Designing a helical minibinder for ribosomal protein L25

The binder covered a face of 50S ribosomal protein L25 from Buchnera aphidicola made of beta strands, bordered by loops and a helix. It was 65 residues long and laid its first and second helices against this surface.

Target sequence: MIIIYGEERIHTGKSASRRLRKNNNQIPSIIYGPKKPILHISLDHNTVFHLQQNNNFNNCLLTIKIAHKSYVVSVHAVQRHCFKKKILHIDFLYQ

Starting binder: GEDEQNEINETFIEYREEQAEWIQEELAGLDYEEYAEKIKEYIRAIYKMAVREVKERRAARAAAQ

This is the structural model for those sequences.
């Protein structure tokens, strides 16, 4: 079972997302699914990058922990930089 | 090139984040399989929109020279 710690995002939108990636080395991400609210979160880039090198990140269930709550999710979409080894954004689907 | 692809990626992410709540309102009532498939359709549509926007933007810049 893969567990990832993240934080709920207070500021969203173009400028905030760009600052997260550039200044804080974070990945802006969204969790969504039927009958549940959308959650905008941030994850540590290096943690996620390392996890995907262990090859099951995109194909298995993950637990994302935000403060005292846990969300079981799967990876639904990943946006990557075209030539840098950098993850730009991840969509997660509630399980 | 690489600069164009980076501009597309940033535009796509902006659109994806801007449309997240609207898409959720549209799809929240679907069952899980339908939701997952429909979301992929929306993601693909947003990407095409971002590509079109960036290509139009770049063409306009070139024409203004």

Every structure described here, and every gain, loss or tie, is a computational estimate rather than a measurement. Each candidate carried one replacement in the binder and was compared with the working design, the best found up to that point.

1. Glu17Tyr replaced a first-helix glutamate that formed a salt bridge with target Arg9 and hydrogen bonds with target His40 and His89. According to the structural model, binding decreased. The candidate could not be placed on the target with confidence. Tyrosine is bulkier and uncharged, and losing the carboxylate that matched this polar cluster was the likely cost.

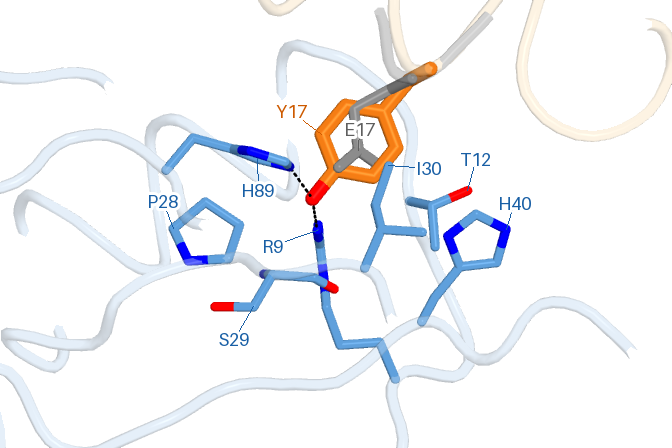
Glu17Tyr near target Arg9, His40 and His89, with the old side chain in gray, the new one in orange and target residues in blue. Only one of the repeated predictions is pictured each time, with dashes for its possible hydrogen bonds; only those that persist from model to model count as bonds in the text.

2. Tyr35Asn changed a second-helix tyrosine that lay against target Tyr32, Gly33, Pro34 and Leu93 and hydrogen-bonded to the Gly33 backbone. With asparagine in the binder, predicted affinity fell. No reliable binding arrangement emerged. A short, polar amide probably could not cover this largely nonpolar patch as the ring had.

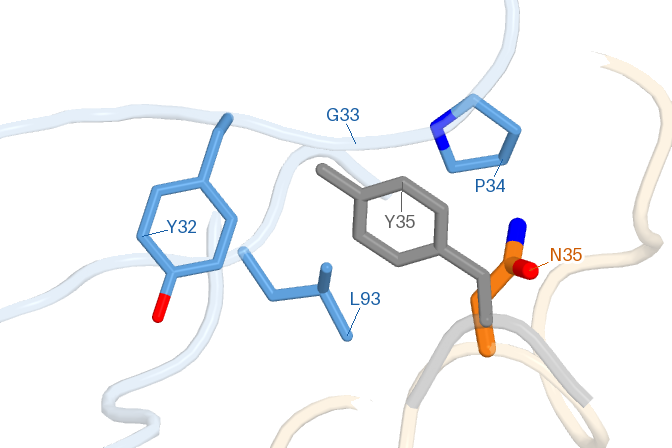
Tyr35Asn beside target Tyr32, Gly33, Pro34 and Leu93.

3. Phe12Lys exchanged a first-helix ring that rested on target Gln79. Per the model, it probably lowered affinity a great deal. The binder's position became uncertain. Lysine gave up a flat packing surface and brought positive charge toward a target rich in lysine and arginine, and either could have contributed.

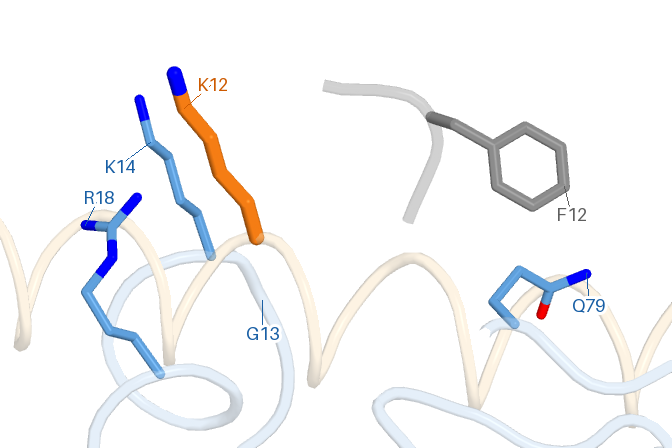
Phe12Lys overlaid on the earlier pose, with target Lys14, Arg18 and Gln79.

4. Arg16Ala trimmed a first-helix arginine that packed against target Ile30 and Tyr32, hydrogen-bonded to that tyrosine and paired with target Asp91. Relative to the working design, the predicted interaction was neither clearly stronger nor weaker. Alanine made no lasting contact, and the binder adopted a different pose, so the tie did not show that arginine was dispensable in the original one. The replacement was not kept.

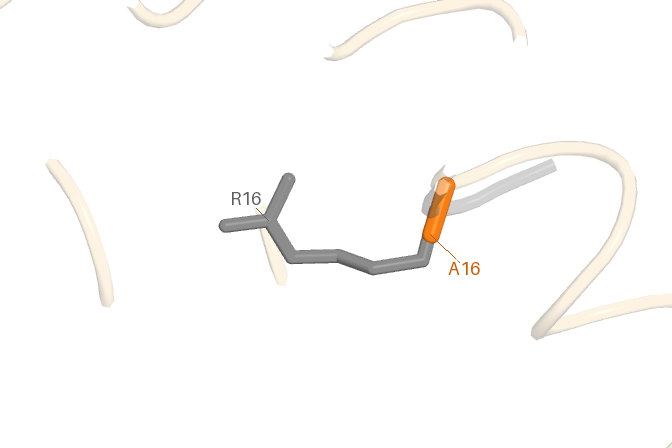
Arg16Ala with the old binder overlaid on the new pose, where no target residue is close enough to be drawn.

5. Glu14Tyr replaced a first-helix glutamate that packed against target Lys14 and formed a salt bridge with it. In the structural model, binding increased, and this candidate became the working design. The tyrosine still lay against Lys14. Elsewhere, binder Ala20 gained contact with target Ile38, while binder Arg16 stopped packing on target Tyr32 and binder Ala28 lost a backbone hydrogen bond to target Lys35. An aromatic ring can shelter a lysine's hydrocarbon stem, which may have been worth more than an exposed ion pair.

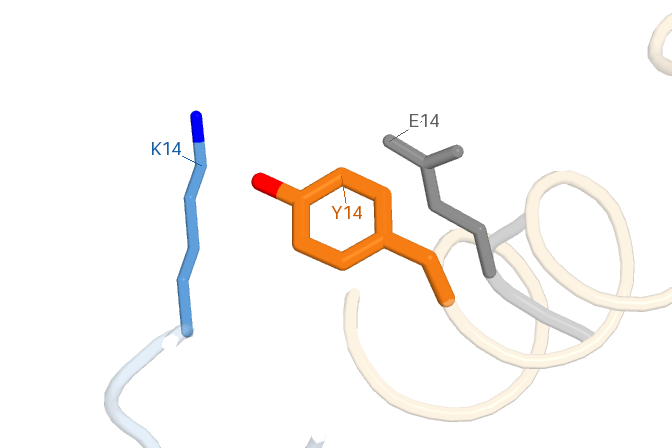
Glu14Tyr beside target Lys14.

6. Glu17Lys reversed the charge of the glutamate that paired with target Arg9, touched target Ile30 and hydrogen-bonded to target His89. Once lysine was introduced, computed affinity fell sharply. The model found no dependable pose. Repulsion from Arg9 would explain why, and together with the tyrosine result this suggested that the site needed an acid.

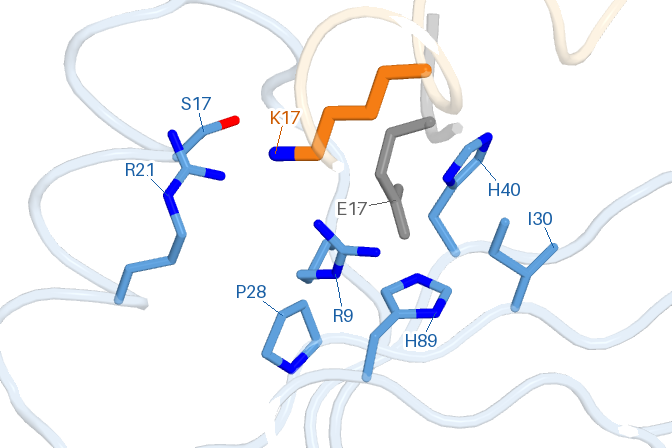
Glu17Lys overlaid on the earlier pose, with target Arg9, Ile30, His40 and His89.

7. Ala20Lys lengthened a small first-helix residue that touched target Ile38. The model indicated a probable large drop in affinity. Here too, the binder's placement was unreliable. In the earlier pose, lysine would have carried a charge toward nonpolar target Ile30 and Ile38 and into the neighborhood of target Arg9, plausibly a poor environment for it.

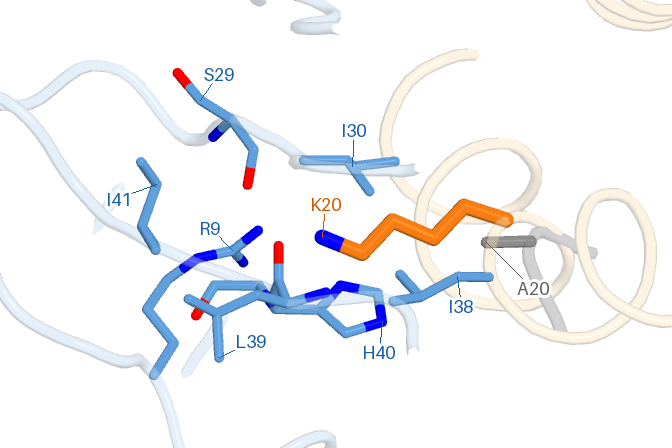
Ala20Lys overlaid on the earlier pose, with target Arg9, Ile30, Ile38 and His40.

8. Glu10Asp shortened a first-helix acid that, in the working design, only grazed target Arg21. The predicted interaction became stronger, and the replacement was carried forward alongside Glu14Tyr. Aspartate formed salt bridges with target Arg18 and Arg21. Binder Glu17 also packed against target His40, although binder Arg57 came close to the like charge of target Lys14. The shorter side chain apparently held the same negative charge in a better position for the arginines.

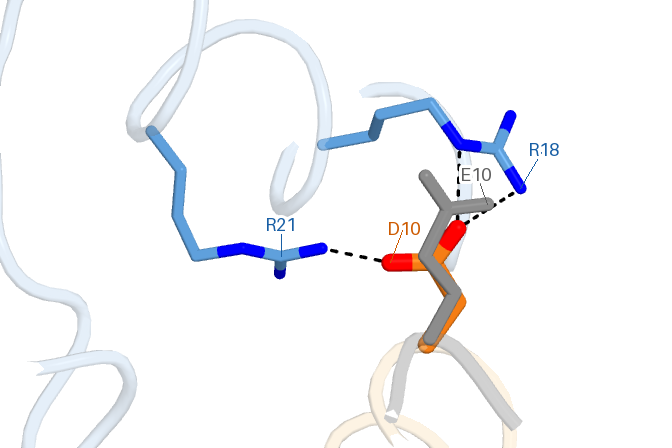
Glu10Asp facing target Arg18 and Arg21.

9. Lys40Ser shortened a second-helix lysine that lay against target His76. According to the structural model, binding decreased greatly. Serine hydrogen-bonded to His76, but binder Glu2, Ile13 and Glu17 lost their contacts with target Lys84, Arg21 and His40, respectively. The new bond seemingly could not substitute for the packing of a long side chain.

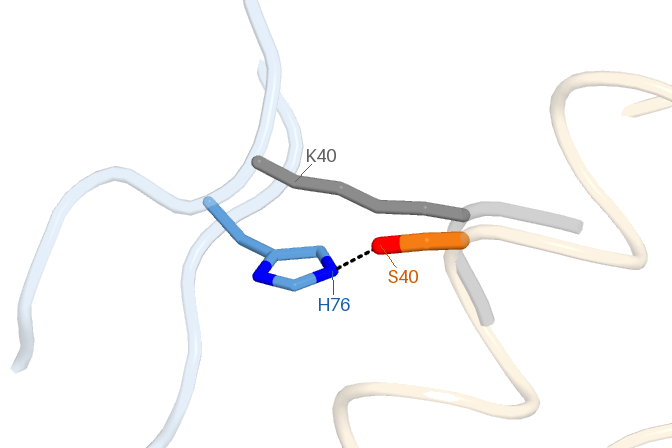
Lys40Ser beside target His76.

10. Ala36Asp altered a second-helix residue whose backbone hydrogen-bonded to target His76. With aspartate there, predicted affinity fell steeply. A hydrogen bond to His76 remained and some contacts appeared elsewhere, but binder Tyr32 lost its bond to the backbone of target Tyr94, and the Glu2 and Ile13 contacts with target Lys84 and Arg21 were lost again. A larger, charged group may have fitted poorly so close to target Leu93.

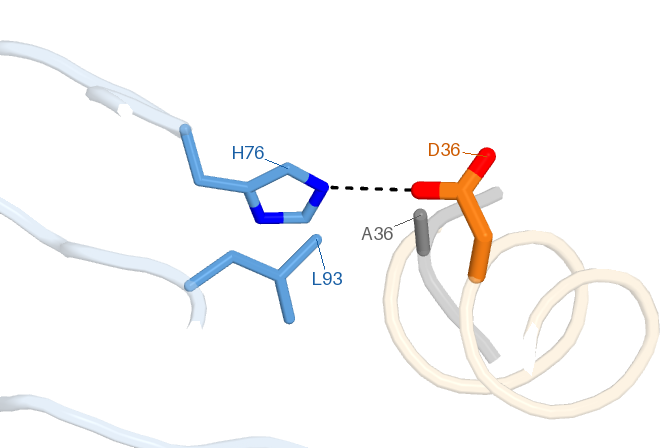
Ala36Asp near target His76 and Leu93.

11. Ile39Pro replaced a second-helix isoleucine that packed against target Tyr32 and His76. Per the model, affinity probably dropped by a wide margin. Proline kept only the His76 contact, and the first helix's contacts rearranged, with binder Asn6 losing its hydrogen bond to target His81. Proline lacks the backbone NH that a helix uses for hydrogen bonding, so distortion may have compounded the lost packing.

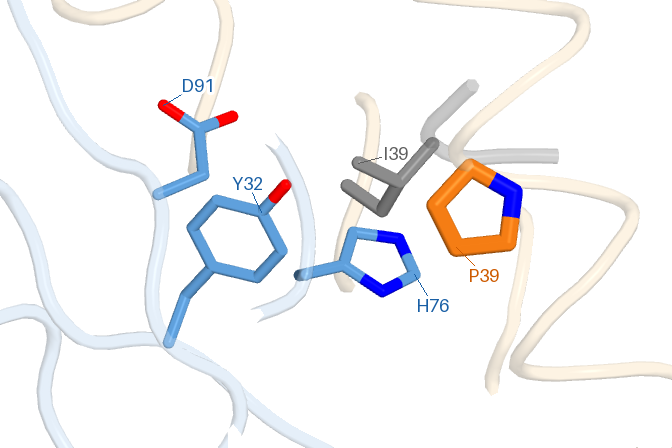
Ile39Pro near target Tyr32, His76 and Asp91.

12. Asn6Asp added charge to a first-helix residue that hydrogen-bonded to target His81. Compared with the working design, the modelled interaction was about equally strong, and asparagine was retained. Aspartate made a hydrogen bond to the same histidine, suggesting that a short polar group sufficed, charged or not.

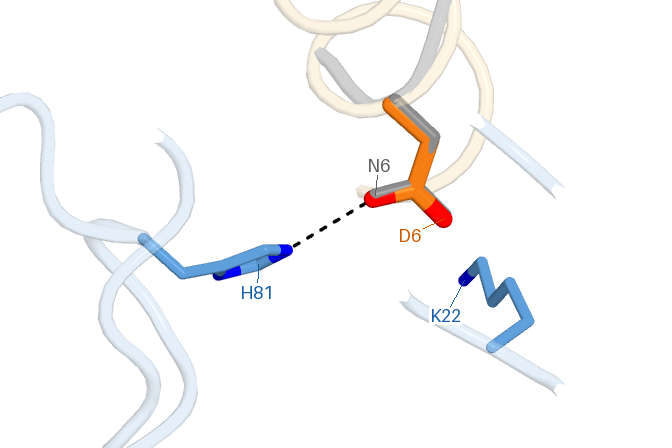
Asn6Asp near target Lys22 and His81.

13. Glu2Lys reversed a charge at the start of the first helix, where glutamate touched target Phe83 and paired with target Lys84. The structural model showed decreased binding. Lysine held no consistent contact with the target, probably because an attraction to Lys84 had become a repulsion.

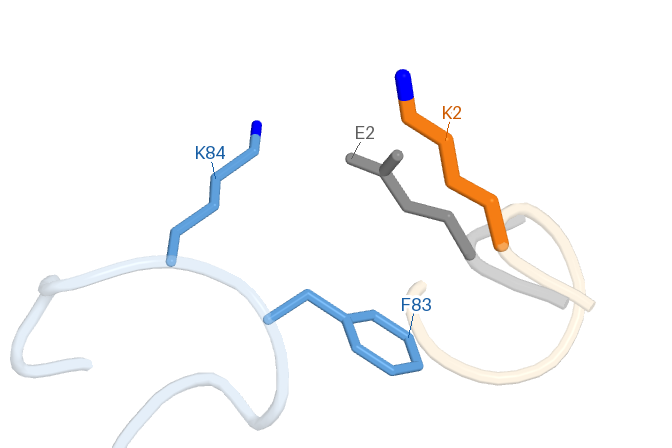
Glu2Lys near target Phe83 and Lys84.

14. Ala20Gln enlarged the alanine that touched target Ile38. With glutamine in place, predicted affinity rose, and the replacement joined the working design. Glutamine packed against target Ile30, Tyr32 and Ile38. Binder Glu17 gained a hydrogen bond to target His40 as binder Glu21 lost its own, and binder Arg16 no longer packed on Ile30. The site evidently had room for a longer residue, which suggested that lysine's charge, more than its size, had been the earlier problem.

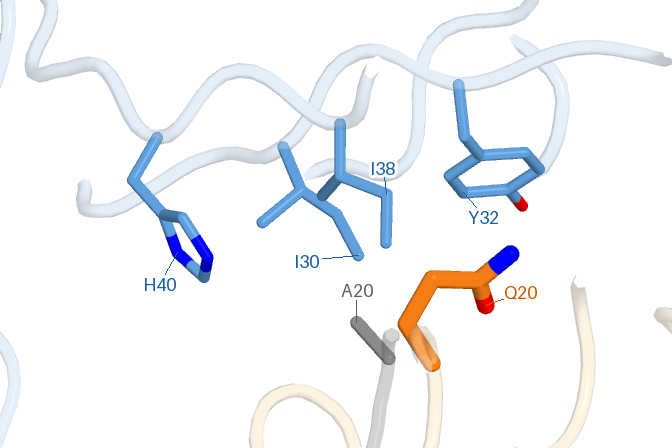
Ala20Gln among target Ile30, Tyr32, Ile38 and His40.

15. Gln24Thr shortened a first-helix glutamine that hydrogen-bonded to the backbone of target Gly33 and Lys36 and touched target Ile38. Per the model, affinity probably changed little, and glutamine stayed. Threonine only brushed the target loop, while binder Tyr35 recovered a hydrogen bond to the Gly33 backbone, which may have offset the loss.

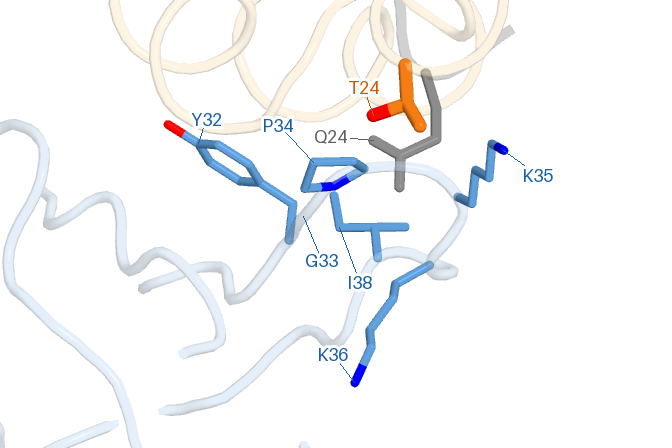
Gln24Thr beside target Gly33, Lys35, Lys36 and Ile38.

16. Asp10Gln swapped the aspartate that paired with target Arg18 and Arg21 and touched target Lys14 for a longer, neutral residue. The predicted interaction was much weaker than that of the working design. Glutamine made only glancing contact with Arg18, and binder Ile13 and Glu17 lost their packing on target Arg21 and hydrogen bond to target His40, respectively. Taken with the glutamate comparison, this implied that both negative charge and short reach mattered.

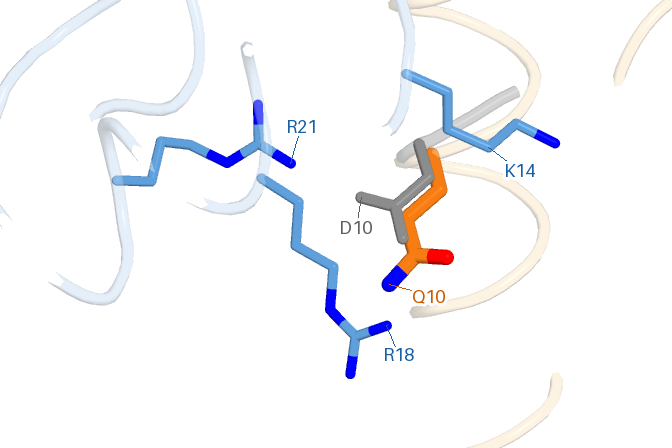
Asp10Gln facing target Lys14, Arg18 and Arg21.

17. Ile13Pro replaced a first-helix isoleucine that packed against target Arg21, Leu88 and His89. According to the structural model, binding decreased. Proline touched only His89, and although neighboring binder residues gained contacts, binder Glu2 lost its salt bridge with target Lys84. Reduced nonpolar coverage and strain in the helix were both plausible causes.

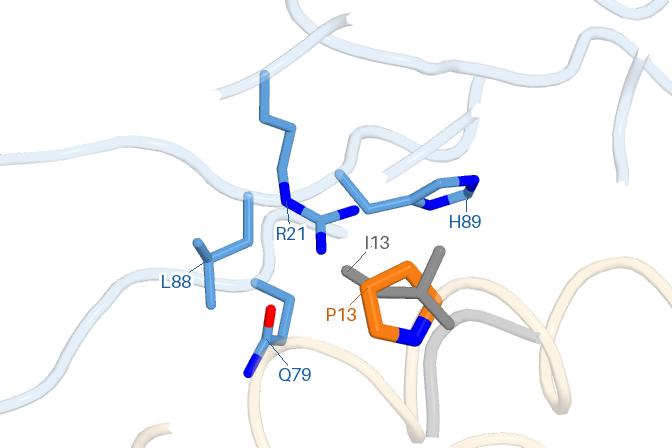
Ile13Pro near target Arg21, Leu88 and His89.

The best design combined Glu10Asp/Glu14Tyr/Ala20Gln, all in the first helix. It was predicted to bind far better than the starting design, and its interface was modelled with confidence.

Final binder: GEDEQNEINDTFIYYREEQQEWIQEELAGLDYEEYAEKIKEYIRAIYKMAVREVKERRAARAAAQ

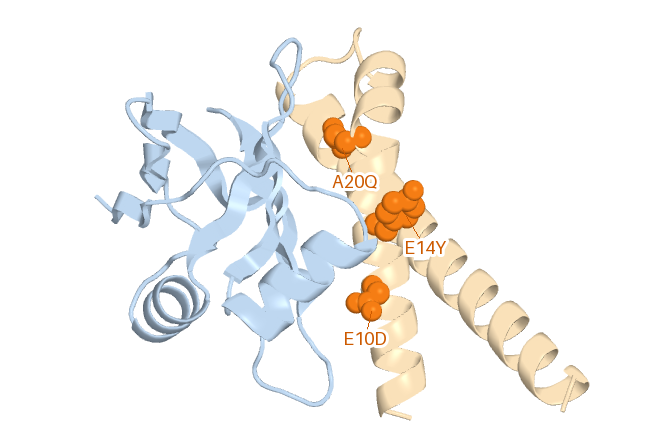
The final complex, with the target in pale blue, the binder in pale orange and the side chains that differ from the start as orange spheres.

For this target, the predictions favored acids facing its basic residues: a short aspartate at binder position 10 for target Arg18 and Arg21, glutamate at 17 for target Arg9, His40 and His89, and glutamate at 2 for target Lys84. They also favored close packing, from aromatic rings at binder positions 12, 14 and 35, isoleucines at 13 and 39, and a neutral glutamine at 20 reaching target Ile30, Tyr32 and Ile38. Around target His76, they preferred a small alanine at binder position 36 and a long lysine at 40. Binder positions 6 and 24 tolerated the polar alternatives tried, while the role of 16 remained unsettled. The changes to avoid, by these predictions, were lysine at binder positions 2, 12, 17 or 20, loss of the acid at 10 or 17, aspartate at 36, short polar residues at 35 or 40, and proline within the contacting helices.